The target is a DUF1569 domain-containing protein from Planctomycetaceae: MSAQTAARRSLSYASLQEIVDDATRLTASDAPTTGGWSKGQIFEHLARLMDRSLDGFDFKIAWPIRMIGIYYFKHRIFKHGMSPGFQLKGATKEALAPNPLEDQSGLEHLKKSIQRLETESQRYPSPVFGELTRDEWDLLHRRHAELHMSFIAEPETP

The starting design is a 67-residue minibinder: GFDFSKVSLKEQQNFVDAFEAHRQKTIDSFFDFFKSNSFIKRSEYEGFKQFVLRLVEYMKQYLKDNQ

Modelled complex:
Amino acid sequence: MSAQTAARRSLSYASLQEIVDDATRLTASDAPTTGGWSKGQIFEHLARLMDRSLDGFDFKIAWPIRMIGIYYFKHRIFKHGMSPGFQLKGATKEALAPNPLEDQSGLEHLKKSIQRLETESQRYPSPVFGELTRDEWDLLHRRHAELHMSFIAEPETP
Amino acid sequence: GFDFSKVSLKEQQNFVDAFEAHRQKTIDSFFDFFKSNSFIKRSEYEGFKQFVLRLVEYMKQYLKDNQ
Repeated sequence: MSAQTAARRSLSYASLQEIVDDATRLTASDAPTTGGWSKGQIFEHLARLMDRSLDGFDFKIAWPIRMIGIYYFKHRIFKHGMSPGFQLKGATKEALAPNPLEDQSGLEHLKKSIQRLETESQRYPSPVFGELTRDEWDLLHRRHAELHMSFIAEPETP
Repeated sequence: GFDFSKVSLKEQQNFVDAFEAHRQKTIDSFFDFFKSNSFIKRSEYEGFKQFVLRLVEYMKQYLKDNQ
């Protein structure tokens, strides 16, 4: 009868707004996480990539890496999602790794970033995938959110 | 796809030459980049390696055909 270890969620967001709705619900219910990041850190990480897609990246990736990213990984990620086991390094870590913060602060940042994605049309090139359309970027943000939000469990029901 | 018009044939040839000089080390460096950014798992290494090898062979033929 006691709570069991929550299974990692399987997610498929049809819109950016669904990410906000899920994050809001999980924060309000004090849902636990199963990975190394708090809910706030998950939200902050997602928001940082969203902000970079809107404002640009302050680092560059060598073109052979971009070539491999486009031909080997882009289709796989768009069709099948991202794999677990994330570990940031270098300039990517400096730009995207979340600082410790309160869940509500991360949630507010995520909401703000998604509001920008919905109202601003400009997108900057991906460091790994190069030029992406707005629709491709928005899909990438959904896949990225599906990975990281999966580490927030459903609260146990009575 | 990747926009090859932004990379000269000379730059492409320089990449291929450098790759061939240090094949395993270069493949490992590429794999480590993608693994560290959550694109790929260790269990997928062999498939990734074979893809990179095929890609470079394709580039070699392309460069040969374009002098």

The site centres on a largely hydrophobic helical stretch of the target, from W63 to I77, bordered by loops around F86 and V128. The binder meets it with three helices and their adjoining loops, using many phenylalanines. All structures and binding outcomes here are computed predictions, not laboratory measurements. Each trial edits the best design so far, called the template.

## Trial 1: F30S

F30, in the binder's second helix, rests against target I65 and I68. Would the F30S variant be preferred over the template for engaging the target?

No, the template is predicted to bind better. Serine only grazes target P64, I65 and I68, and binder F2 loses several contacts. A small polar side chain probably leaves the two isoleucines poorly covered.

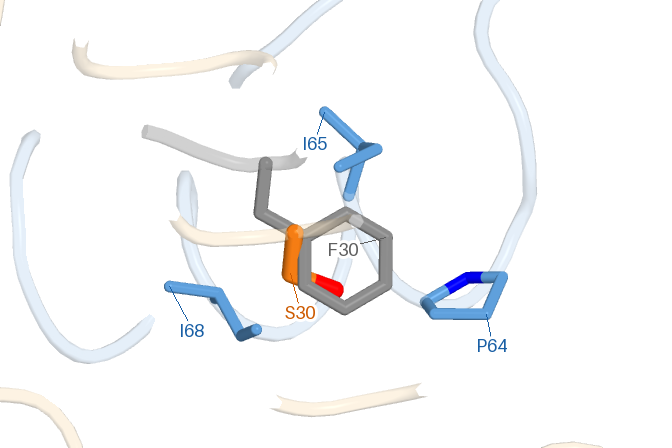
F30S is shown with the old side chain in gray, the new one in orange, and target P64, I65 and I68 in blue. In every panel, a dashed line is a polar contact in that particular model; the text follows the consensus of the predictions, so the two can differ.

## Trial 2: F48V

F48, in the binder's third helix, lies against target I68, Y72 and F73 and has a backbone hydrogen bond with Y72. Can the F48V variant out-bind the template?

No, the prediction is a tie, and the template stays. Valine keeps contact with target Y72 and F73 but gives up I68 and the hydrogen bond. Binder F51 now reaches I68, which may compensate.

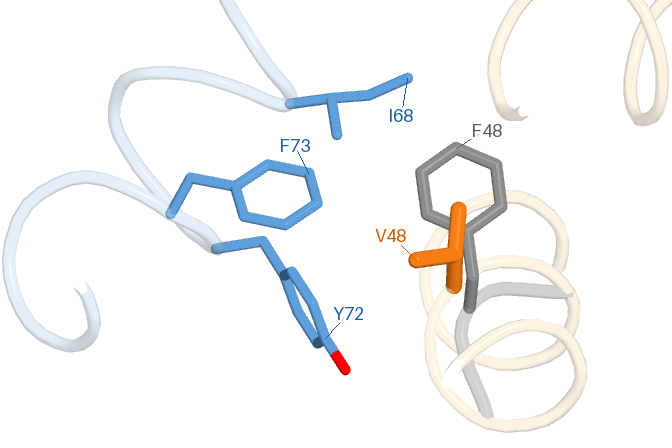
F48V is shown beside target I68, Y72 and F73.

## Trial 3: F48N

The same binder phenylalanine, next to target I68, Y72 and F73, now becomes asparagine. Is binding impaired by F48N?

Yes, predicted binding is severely impaired, and F48 stays. The variant cannot be placed reliably on the target, so its contacts are unknown. Since valine is tolerated, the likely problem is a polar amide in hydrophobic surroundings, more than the missing ring.

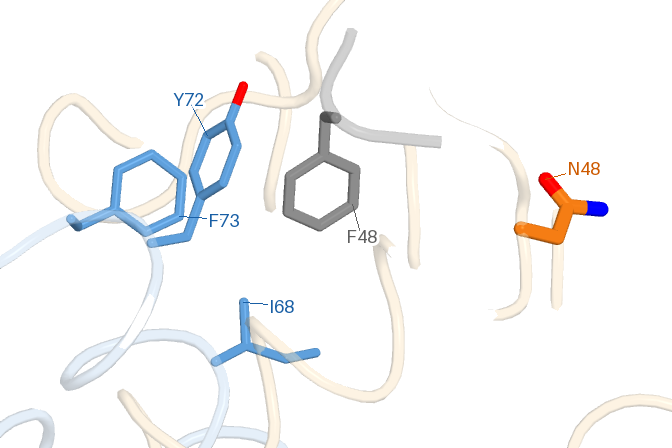
F48N is laid onto the template's pose, with target I68, Y72 and F73.

## Trial 4: F39D

F39, in the loop after the binder's second helix, nestles among target F73, I77, V128 and F129. Does F39D make the association less stable?

Yes, the modelled association is less stable, and the edit is dropped. Aspartate forms a salt bridge with target R76 but loses the ring's contacts, and binder S38 loses its hydrogen bond to target F86. The charge pair apparently cannot repay the lost hydrophobic packing.

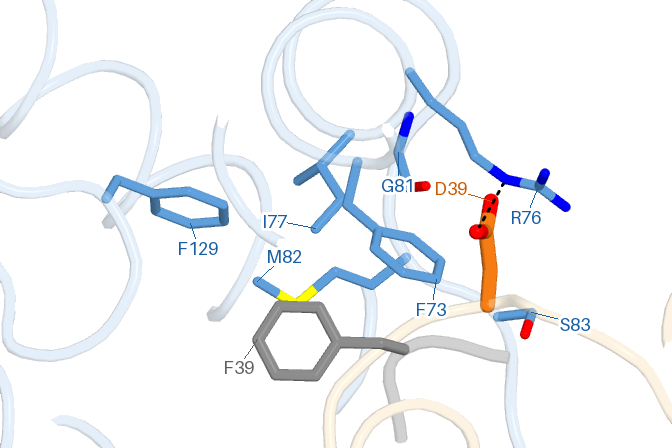
F39D is shown with target residues including F73, R76, I77 and F129.

## Trial 5: F39A

Alanine cuts binder F39, which spans target F73, I77, V128 and F129, down to a methyl group. Is F39A likely to gain or lose affinity?

It is predicted to lose affinity, so F39 stays. Alanine touches only target F73, and a new contact between binder I40 and target Y72 does not rescue it. With no charge introduced, the loss suggests that bulk itself matters here.

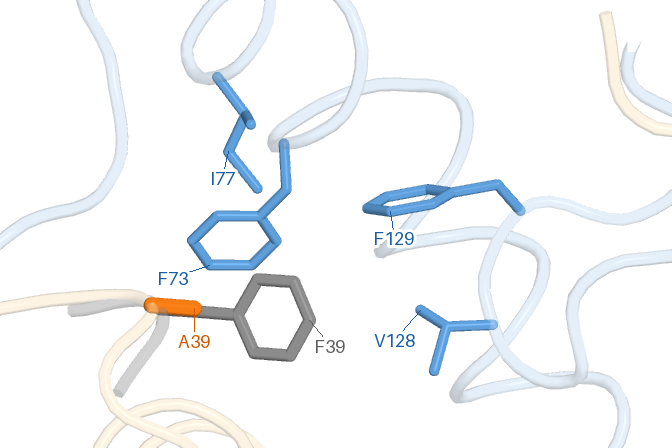
F39A is shown among target F73, I77, V128 and F129.

## Trial 6: F34L

F34, in the binder's second helix, covers target I65, I68, G69 and F73. Would the F34L variant be preferred over the template?

No, the template is predicted to bind far better. No dependable bound arrangement emerges for the variant, so there are no contacts to explain the loss. Being hydrophobic is apparently not enough at this position.

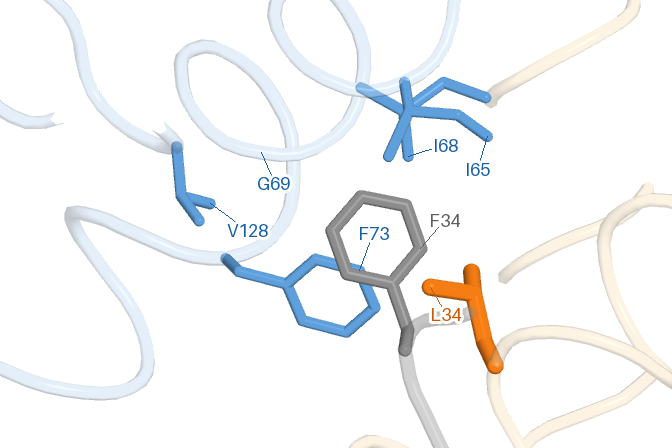
F34L is shown with target I65, I68, G69, F73 and V128.

## Trial 7: S38G

Binder S38, in the loop beside F39, touches target F86 and hydrogen-bonds to its backbone. Can the S38G variant out-bind the template?

Yes, by a large predicted margin, and it becomes the template. Glycine trades the F86 contacts for a backbone-to-backbone hydrogen bond with target S83. Binder K35 gains a hydrogen bond to the backbone of target G85, while binder F39 picks up target M82 and releases I77. Glycine allows backbone angles that other residues resist, which may let this loop settle against the target's loop.

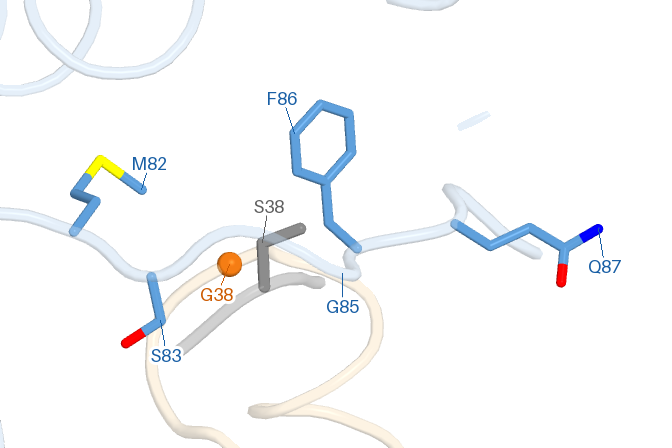
S38G is shown beside target M82, S83, G85, F86 and Q87.

## Trial 8: N37L

N37, at the end of the binder's second helix, hydrogen-bonds to target T92. Is binding impaired by N37L?

Not at all; predicted binding is enhanced, and N37L joins S38G in the template. Leucine leans on T92 in place of the hydrogen bond. Binder F39 regains target I77 and loses V128, and binder F51 gains target I68. Threonine has a methyl group as well as a hydroxyl, so nonpolar contact may be worth more here than a bond for which water competes.

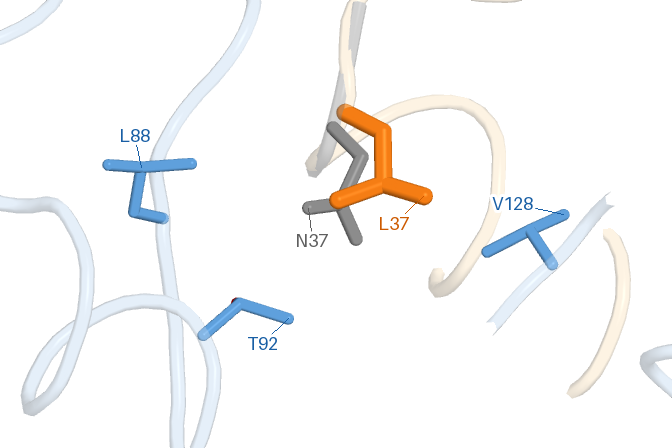
N37L is shown with target L88, T92 and V128.

## Trial 9: F39V

Binder F39 now sits against target F73, I77, M82 and F129. Does F39V make the association less stable?

Yes, the complex is predicted to be less stable, and F39 is retained. Valine holds F73 and I77 but misses M82 and F129, although binder L37 gains target V128. As with alanine, the side chain seems too short to span this patch.

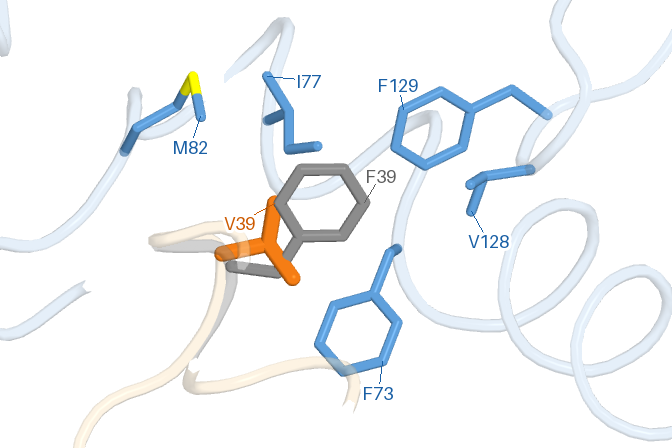
F39V is shown among target F73, I77, M82, V128 and F129.

## Trial 10: F30L

Binder F30 still covers target I65 and I68. Is F30L likely to gain or lose affinity?

Likely neither; predicted affinity holds, and the template is unchanged. Leucine keeps I68 but not I65, and binder F2 loses its backbone hydrogen bond to target Y71. Set beside the serine result, this suggests that position 30 needs hydrophobic bulk but can do without a ring.

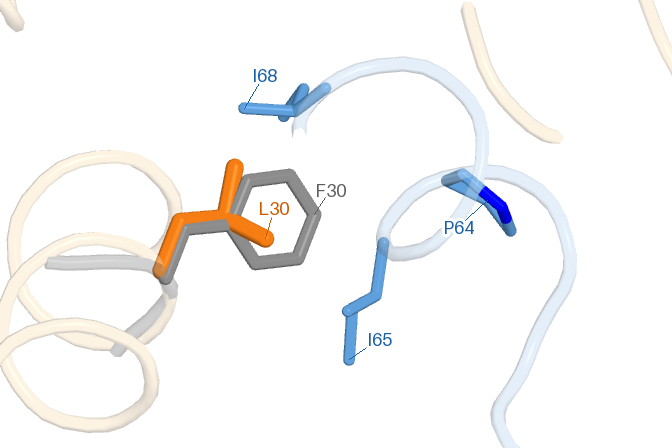
F30L is shown beside target P64, I65 and I68.

## Trial 11: F4M

F4, in the binder's N-terminal loop, touches target M67. Would the F4M variant be preferred over the template?

No, neither is predicted to bind better, so F4 stays. Methionine meets the same target residue, and a flexible nonpolar chain presumably serves as well as a ring for this contact.

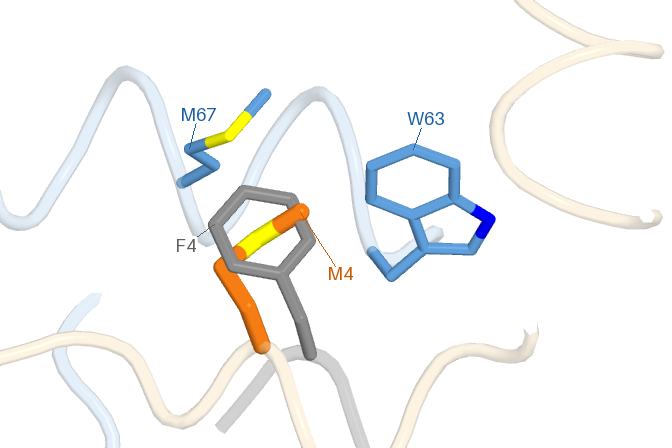
F4M is shown with target W63 and M67.

## Trial 12: F51Y

F51, in the binder's third helix, contacts target I68, Y71 and Y72. Can the F51Y variant, with its added hydroxyl, out-bind the template?

No, it ties in the prediction and is not kept. Tyrosine retains only Y72, which suggests that this position's contacts with I68 and Y71 contribute little.

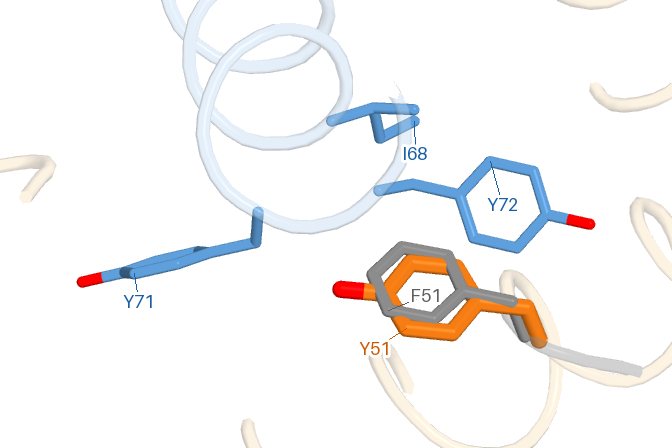
F51Y is shown beside target I68, Y71 and Y72.

## Trial 13: F34L

With S38G+N37L in the template, binder F34 still lies over target I65, I68, G69 and F73. Is binding impaired by F34L in this setting?

Yes, predicted binding is greatly impaired, and the edit is dropped. Leucine reaches only F73. Binder F2 loses target W63, M67 and I70, while binder D3, F30 and F39 gain contacts with target Y71, P64 and V128, respectively. Leucine may fit poorly against the target helix, but these contacts alone do not establish the cause.

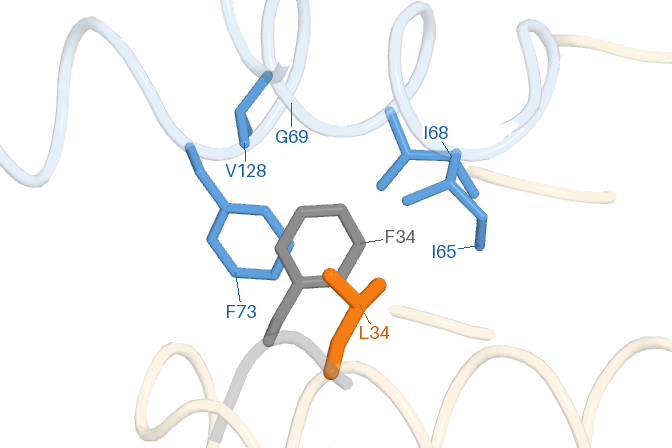
F34L is shown among target I65, I68, G69, F73 and V128.

## Trial 14: G47V

G47, in the binder's third helix, only brushes target Y72. Does G47V make the association less stable?

No, computed stability is about the same, and G47 stays. Valine also makes only slight contact with Y72. Binder F2 loses its hydrogen bond to target Y71, and binder F51 loses target I68. The added side chain probably lies at the margin of the interface.

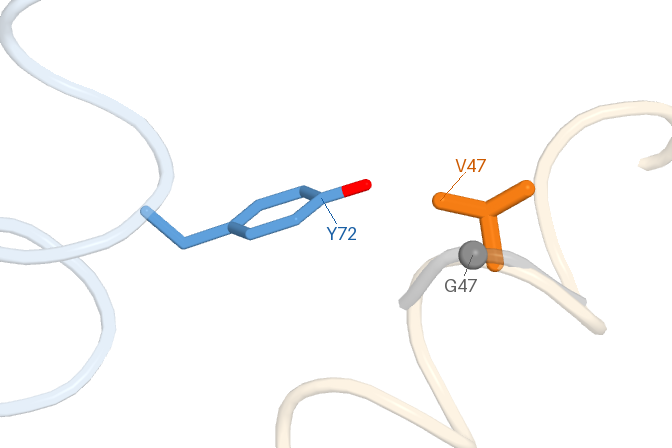
G47V is shown near target Y72.

## Trial 15: G47L

Leucine puts a longer side chain at binder G47, which scarcely meets target Y72. Is G47L likely to gain or lose affinity?

Neither is expected, and the template stands. Leucine still just skims Y72, and the same F2 and F51 contacts disappear as with valine. Extra length seems to find nothing more to bury.

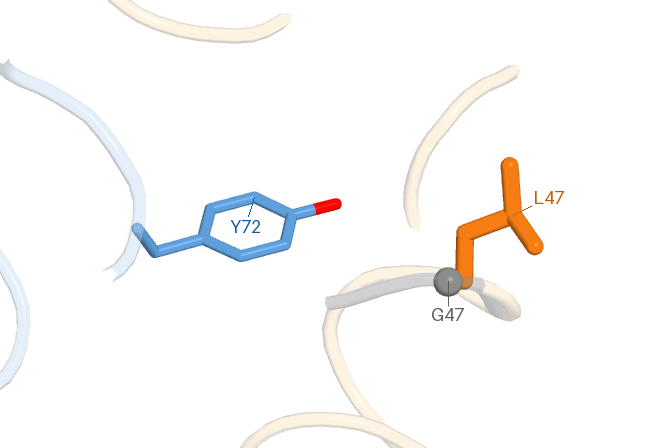
G47L is shown near target Y72.

## Trial 16: F34V

Valine places a short, branched side chain where binder F34 meets target I65, I68, G69 and F73. Would the F34V variant be preferred over the template?

No, the two are predicted to bind about equally, and F34 stays. Valine touches only F73, and the changes elsewhere match those of F34L on this template. The contacts therefore do not explain why valine is tolerated while leucine fares so badly.

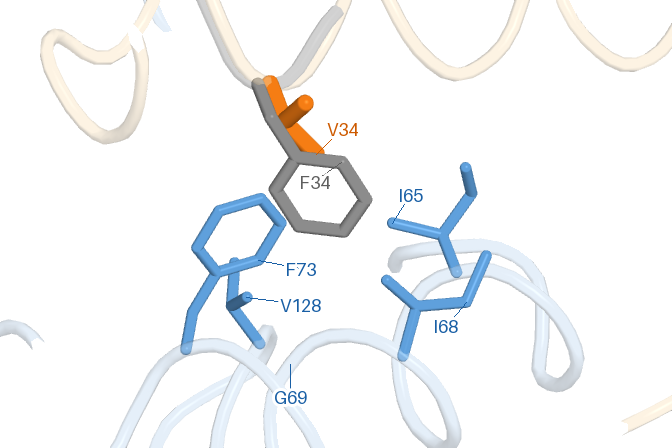
F34V is shown with target I65, I68, G69, F73 and V128.

## What does this target want from a binder?

The best design carries S38G+N37L and is predicted to bind far better than the starting design: GFDFSKVSLKEQQNFVDAFEAHRQKTIDSFFDFFKSLGFIKRSEYEGFKQFVLRLVEYMKQYLKDNQ

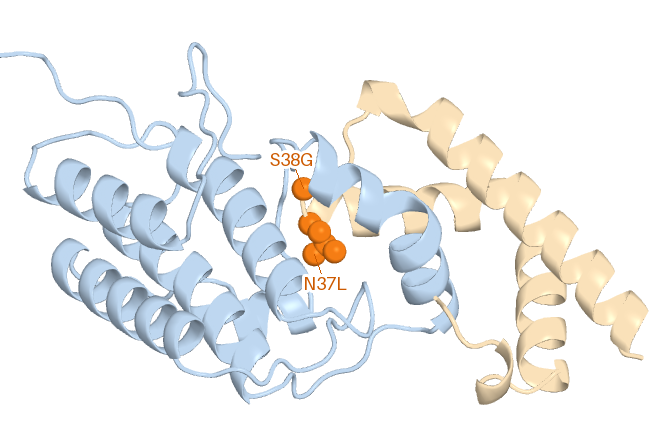
The whole final complex is shown with the target in pale blue, the binder in pale orange, and the side chains that differ from the start as orange spheres.

The predictions favor a broad hydrophobic face against the target's helical stretch. Binder position 39 does best with phenylalanine, which reaches target F73, I77, M82 and F129; alanine, valine and aspartate all fall short. Binder positions 30 and 48 favor nonpolar side chains, accepting leucine and valine respectively, whereas serine at 30 and especially asparagine at 48 are best avoided. At binder position 34, phenylalanine or valine serves, but leucine is strongly disfavored in both templates tested.

The predicted gains lie where the binder's second helix turns into a loop. Glycine at 38, with a backbone hydrogen bond to target S83, brings the larger one, and leucine at 37, against target T92, adds to it.

The edits tried at binder positions 4, 47 and 51 make little predicted difference. Other modelled contacts, including binder F2, F15 and M59 around target W63 and the salt bridge from binder E44 to target R76, are never edited directly, so their importance remains open.